# Mutating a minibinder against a flatworm caspase domain

Our target was a caspase family p10 domain-containing protein from Platyhelminthes.

Target sequence: MALDDGIFVCDGPLSNSKSADAATTTRRIPVEADLFIAYSVQPGYYAFRNSVNGSWFIRALSDVLLRYGNTLDLLSIMTRVNYEVAFEYESTAANPSFCGKKQMPSFVSTLTKHVIFPPKKHRNTSKLL

Starting binder: QLSDDDTRYPNVSLKKLVKFLKKSDAKIKKEEGKAPGFILKLKADSSSDEDDEEALKNFTLQPINQALAEIQ

Folding the sequences together gives this model.
């Protein structure tokens, strides 16, 4: 039932100036744009933790980020996380009711651009000077 | 860069992001009955500056139930 009033943004990565006041570079977008939300589990389901490695979701996310984070966009990263949790994790527990169970993550995106985490070598190299 | 027209490049080290996620995960463990989720909010000028600490403020790891309520 809510209406989105929108918000003006500068269209472009160069926020440093010269086109900031140009009417052709200022556009309205929804307030709810550019939001990304990841869920470790569907509503009403259990999320699993390993006492040594931590939650399944964060472990899988960490592994995918370290392997592919500099080359894949965020949505592709999260799709691989979905795969890792769905396929590579299954519970083992002393209580048989919690044994052999699965977990399914999901995500919601209103991103209007791709998101990629660049390698930091340019920044690190500059600091060595 | 021509890719800047359709791509954002958050300035954060992956190793630091992973450390943040694991640290935040440990905090959620203390809140029984909650599952981890995270929110990323990107602003139009998020590329203006420099350090990993500022870039990490765009990431929030929080309980899943609270994240779902914010979407509704």
């Amino acid at each position: 039932m809510a209406l989105d009033d929108g918000i003006f943004v500068c269209d472009g990565p160069l926020s440093n100036s010269k086109s900031a006041d140009a009417a052709t570079t200022t556009r309205r977008i929804p307030v709810e744009a550019d939001l990304f939300i990841a869920y470790s589990v569907q509503p009403g389901y259990y999320a699993f933790r390993n006492s040594v490695n931590g939650s399944w979701f964060i472990r899988a996310l960490s592994d995918v980020l370290l392997r592919y984070g500099n080359t894949l966009d965020l949505l592709s990263i999260m799709t691989r996380v979905n795969y890792e949790v769905a396929f590579e994790y299954e519970s083992t527990a002393a209580n048989p009711s919690f044994c052999g169970k699965k977990q399914m993550p999901s995500f919601v995106s209103t991103l209007t651009k791709h998101v990629i985490f660049p390698p930091k070598k340019h920044r690190n190299t500059s600091k060595l000077l | 860069q021509l890719s800047d027209d359709d791509t954002r490049y958050p300035n954060v080290s992956l190793k630091k992001l992973v450390k943040f996620l694991k640290k935040s995960d440990a905090k959620i463990k203390k809140e029984e009955g909650k599952a981890p989720g995270f929110i990323l909010k990107l602003k139009a000028d998020s590329s203006s500056d420099e350090d990993d600490e500022e870039a990490l403020k765009n990431f929030t790891l929080q309980p899943i139930n609270q994240a779902l309520a914010e979407i509704q």

Every structure and every effect on binding here was computed by a prediction model, and none was measured.

## Asp6Gln

We began with binder mutation Asp6Gln, and predicted binding was unchanged. This loop residue formed a backbone-to-backbone hydrogen bond with target His114, which glutamine made just as aspartate had. The starting binder remained our working design.

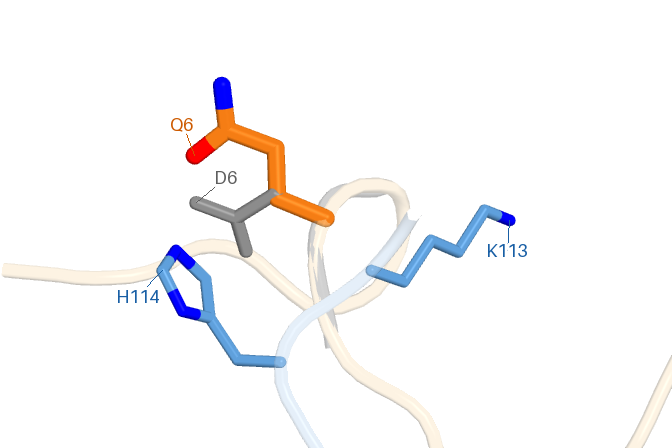
Asp6Gln near target Lys113 and His114, with the old side chain gray, the new one orange and target residues blue. Throughout, dashed lines are the polar contacts of just the one model drawn; the description keeps to bonds found in a majority of the models.

## Ile64Val

Ile64Val ranked about the same. The shorter loop side chain still rested on target Tyr39, so the missing carbon seemed dispensable. Like every tied variant, this one was set aside.

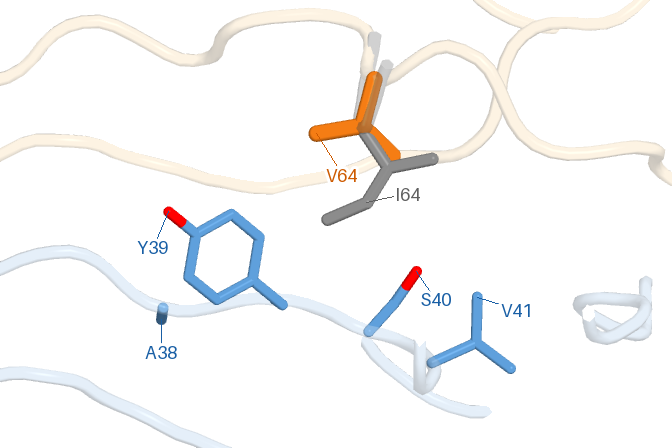
Ile64Val with target Ala38, Tyr39, Ser40 and Val41.

## Asp5His and Asp51Trp

Together, Asp5His and Asp51Trp left the score level. In the binder's loops, Asp5 had only grazed target Lys113, whereas histidine hydrogen-bonded to it through the backbone and leaned on target Pro13. Position 51 stayed out of steady contact, and binder Asp52 lost its salt bridge to target Lys120.

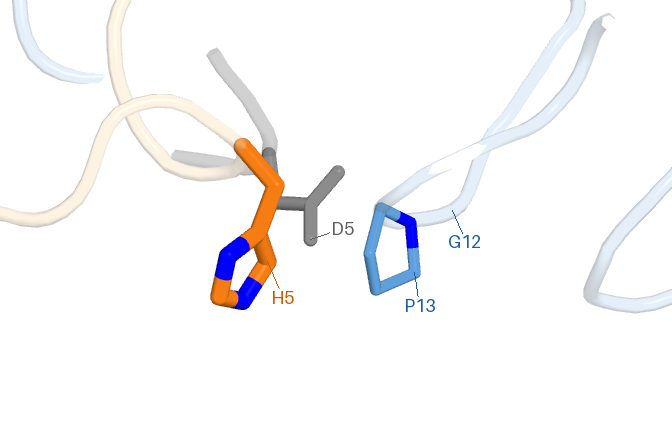
Asp5His beside target Gly12 and Pro13.

## Arg8Asn and Ile64Val

Pairing Arg8Asn with Ile64Val made no real difference to predicted binding. Valine again met target Tyr39. Asparagine kept the loop's backbone bonds to target His114 and Ile116, but gave up arginine's salt bridge with target Asp34. It also removed a positive charge near target Lys113, so loss and relief may have cancelled.

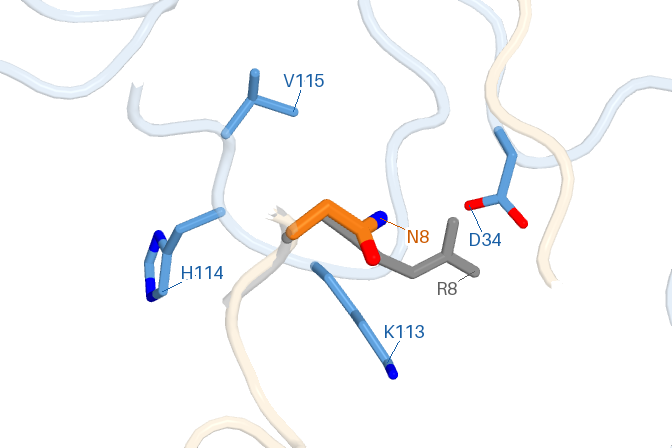
Arg8Asn with target Asp34, Lys113, His114 and Val115.

## Phe38Met and Phe59Tyr

The variant carrying Phe38Met and Phe59Tyr tied with the working design. On the binder's first strand, methionine lost target Phe57 but still reached Phe36, Ala38 and Leu61, suggesting that a flexible hydrophobic chain could stand in for the ring. On the second strand, tyrosine preserved the contact with target Phe117.

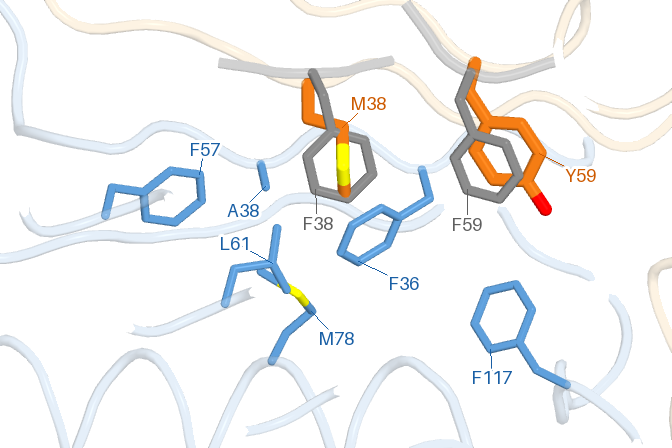
Phe38Met and Phe59Tyr among target Phe36, Ala38, Phe57, Leu61, Met78 and Phe117.

## Leu68Ile

With Leu68Ile, the modelled interface was no better and no worse. Leucine, on the third strand, had no lasting hold on the target, and isoleucine merely brushed target Tyr46, Ala47 and Arg49.

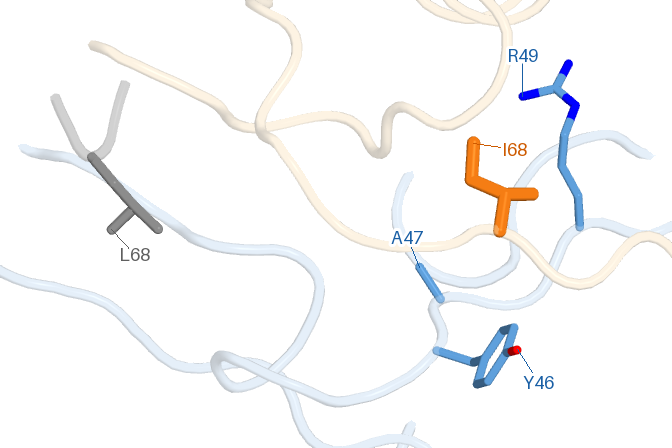
Leu68Ile near target Tyr46, Ala47 and Arg49, with the old binder overlaid on the new pose.

## Leu14Pro

Leu14Pro left predicted binding where it was. Proline lost target Leu65 but kept Gly69, Asn70 and Phe117. Proline often disrupts helices, but this position lay at the beginning of the binder's first helix, where its ring is usually easier to accommodate.

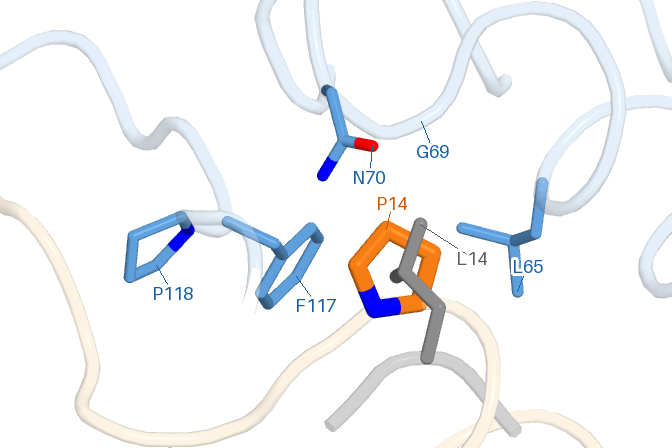
Leu14Pro with target Leu65, Gly69, Asn70, Phe117 and Pro118.

## Tyr9Leu

For Tyr9Leu, the ranking held steady. Both loop residues lay against target Ile116 and Pro118. Those nonpolar partners apparently needed hydrophobic cover, with no requirement for a ring or hydroxyl.

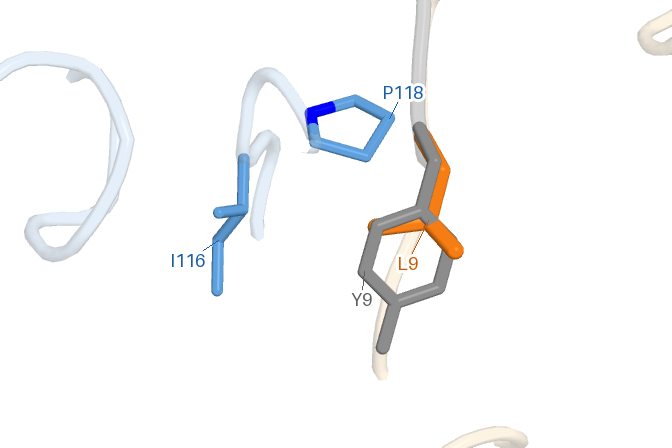
Tyr9Leu against target Ile116 and Pro118.

## Val12Ala and Leu61Tyr

Val12Ala with Leu61Tyr was an equally good predicted binder. Alanine loosened the loop's contact with target Phe117, and tyrosine, on the second strand, only skimmed target Ile58, where leucine had nestled. Meanwhile binder Leu40 gained target Val115, which may have compensated.

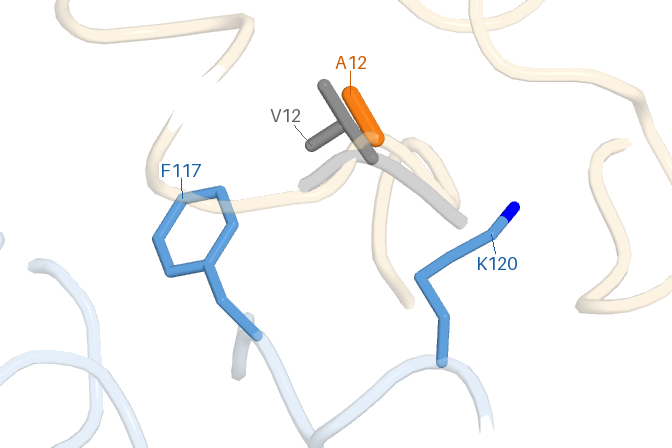
Val12Ala near target Phe117 and Lys120.

## Glu50Trp

Glu50Trp had no appreciable effect on the score. The loop glutamate had hardly reached target Lys120, and tryptophan found no stable partner, so its large surface went unused.

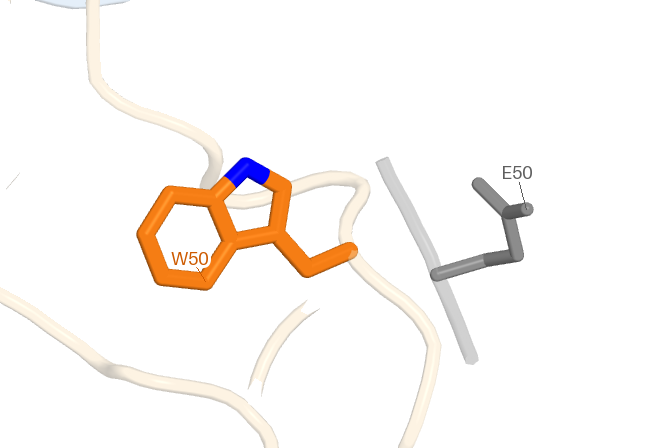
Glu50Trp, with the old binder overlaid on the new pose and no target residue near enough to draw.

## Lys15Ile and Glu50Lys

Combining Lys15Ile and Glu50Lys left predicted binding unchanged. Glancing contacts disappeared at both sites, from the helix to target Leu66 and from the loop to target Lys120. Binder Asp52 again lost its salt bridge, at no evident cost.

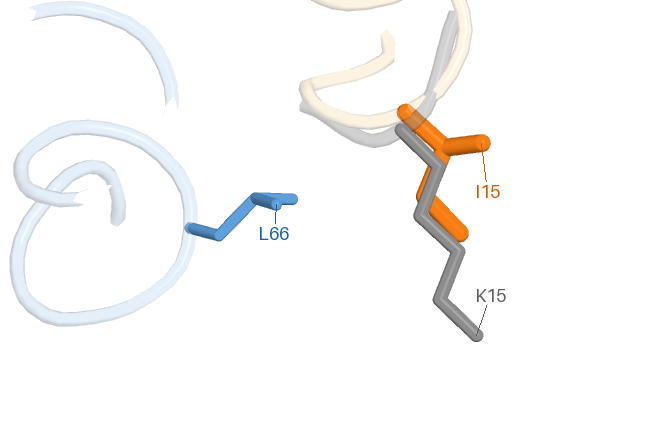
Lys15Ile near target Leu66.

## Lys15Val

Lys15Val also ranked alongside the working design. Valine, like lysine, only just reached target Leu66, so this helix position seemed too peripheral for hydrophobicity to matter.

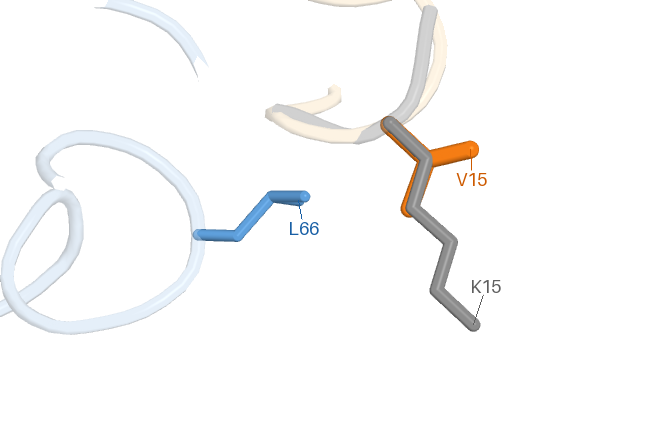
Lys15Val near target Leu66.

## Thr7Val

Thr7Val improved predicted binding and became the working design. Both residues sat against target His114 and Ile116, and the salt bridge from binder Asp52 vanished, so no new partner explained the gain. Valine has nearly threonine's shape, with a methyl replacing the hydroxyl. That plausibly suited this loop position beside the nonpolar Ile116.

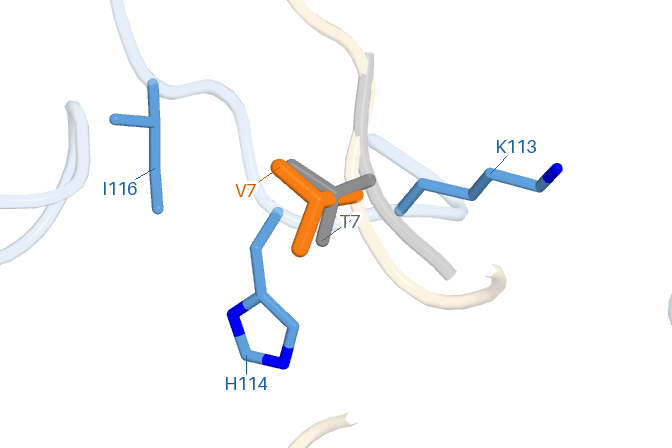
Thr7Val with target Lys113, His114 and Ile116.

## Glu70Asp

Glu70Asp, made on the Val7 design, ranked worse and was dropped. Glutamate on the third strand had lightly touched target Arg49 and Ser51, while aspartate formed a salt bridge with Arg49. The contacts did not explain the decline, a reminder that a new ion pair guarantees nothing.

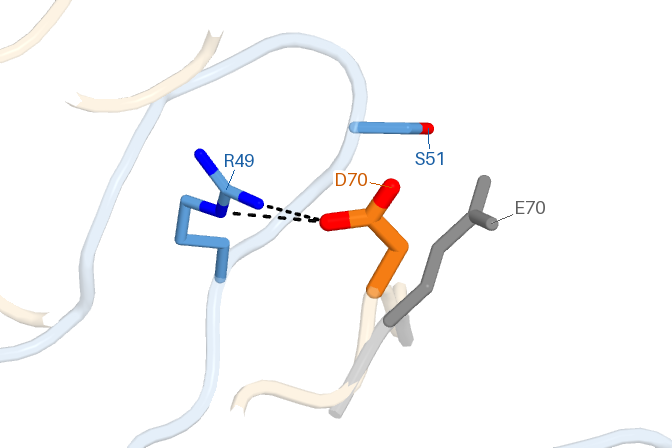
Glu70Asp beside target Arg49 and Ser51.

## Asp6Glu and Gly37Lys

With Asp6Glu and Gly37Lys, the modelled interface improved, and both joined Val7 in the working design. Glutamate retained the backbone bond to target His114. On the first strand, glycine had scarcely touched target Ala38, whereas lysine lay across target Ile37 and Tyr39. Its long hydrocarbon stem could cover such residues, and lysine generally suits strands better than glycine. Neither mutation was tested alone, however, so the credit belonged to the pair.

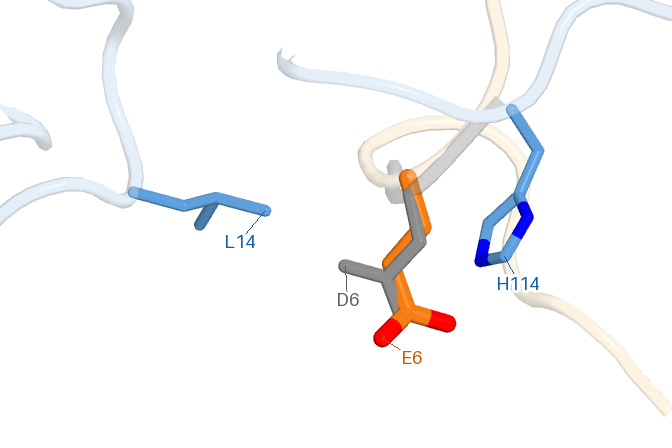
Asp6Glu with target Leu14 and His114.

## Ser48Asp and Gln66Thr

Ser48Asp with Gln66Thr scored on a par with the new working design. Loop position 48 stayed clear of the target. Gln66, also in a loop, had contacted target Val41 and Pro43 and hydrogen-bonded to the backbone of Gln42 and Gly44. Threonine kept Val41 and bonded to the backbone of target Tyr45 instead, apparently a fair exchange.

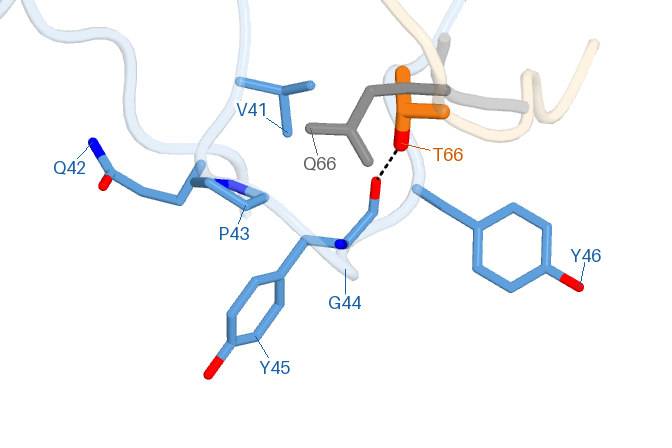
Gln66Thr with target Val41, Gln42, Pro43, Gly44, Tyr45 and Tyr46.

## Ala35Ile and Phe38Trp

Ala35Ile with Phe38Trp gave a poorer predicted binder, so neither was kept. Isoleucine firmed up the loop's light contacts with target Val41 and Ala47, and tryptophan traded target Phe57 for Leu74. Nearby, binder Pro36 lost its backbone pairing with target Ser40, and binder Leu40 lost target Val115. The methionine variant had also lost Phe57 without penalty, so extra bulk shifting the strand seemed a likelier cause, though either mutation could have been responsible.

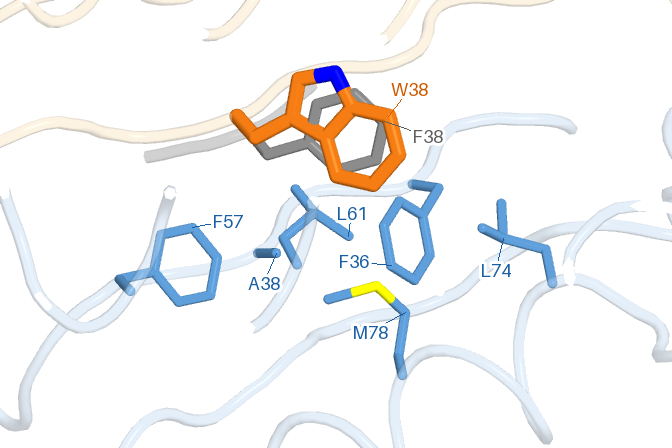
Phe38Trp among target Phe36, Ala38, Phe57, Leu61, Leu74 and Met78.

## Lys41Ile

Predicted binding was reduced by Lys41Ile, and we kept lysine. From the first strand, it had lain along target Leu35 and hydrogen-bonded to the backbone of target Val31 and Ala33. Isoleucine only brushed target Phe36, and binder Val7 also lost target His114. A short, nonpolar side chain probably could not replace lysine's reach and hydrogen-bonding tip.

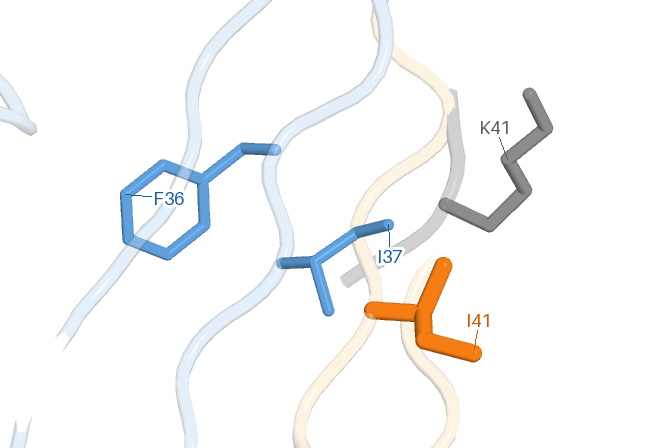
Lys41Ile near target Phe36 and Ile37, with the old binder overlaid on the new pose.

## What this target wanted

The best design carried Asp6Glu, Thr7Val and Gly37Lys. It ranked far better than the start, and its interface was confidently predicted.

Final binder: QLSDDEVRYPNVSLKKLVKFLKKSDAKIKKEEGKAPKFILKLKADSSSDEDDEEALKNFTLQPINQALAEIQ

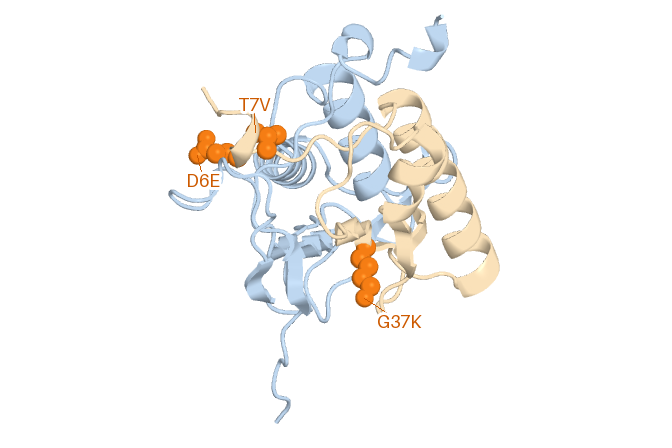
The final complex, with the target pale blue, the binder pale orange and the side chains that differ from the start as orange spheres.

So what did the predictions favor? Much of the interface was backbone pairing: binder positions 6 and 8 with target His114 and Ile116, positions 36 to 42 along target Asp34 to Ser40, and, in the final model, positions 67, 69 and 71 with target Ala47, Arg49 and Ser51. The binder's helix laid Leu14, Leu17, Val18 and Leu21 against a largely hydrophobic surface that included target Leu61, Leu65 and Phe117, while binder Asp25 paired with target Arg49. Of these helix residues, only Leu14 was varied.

Among side chains, the predictions favored valine at binder position 7, nonpolar cover at 9, phenylalanine or methionine at 38, and lysine's long hydrogen-bond donor at 41. They also preferred Lys37 together with Glu6. They offered nothing for adding hydrophobic groups at outlying positions 15, 50 and 51, and they argued against shortening Glu70, making position 41 nonpolar, or enlarging positions 35 and 38 together.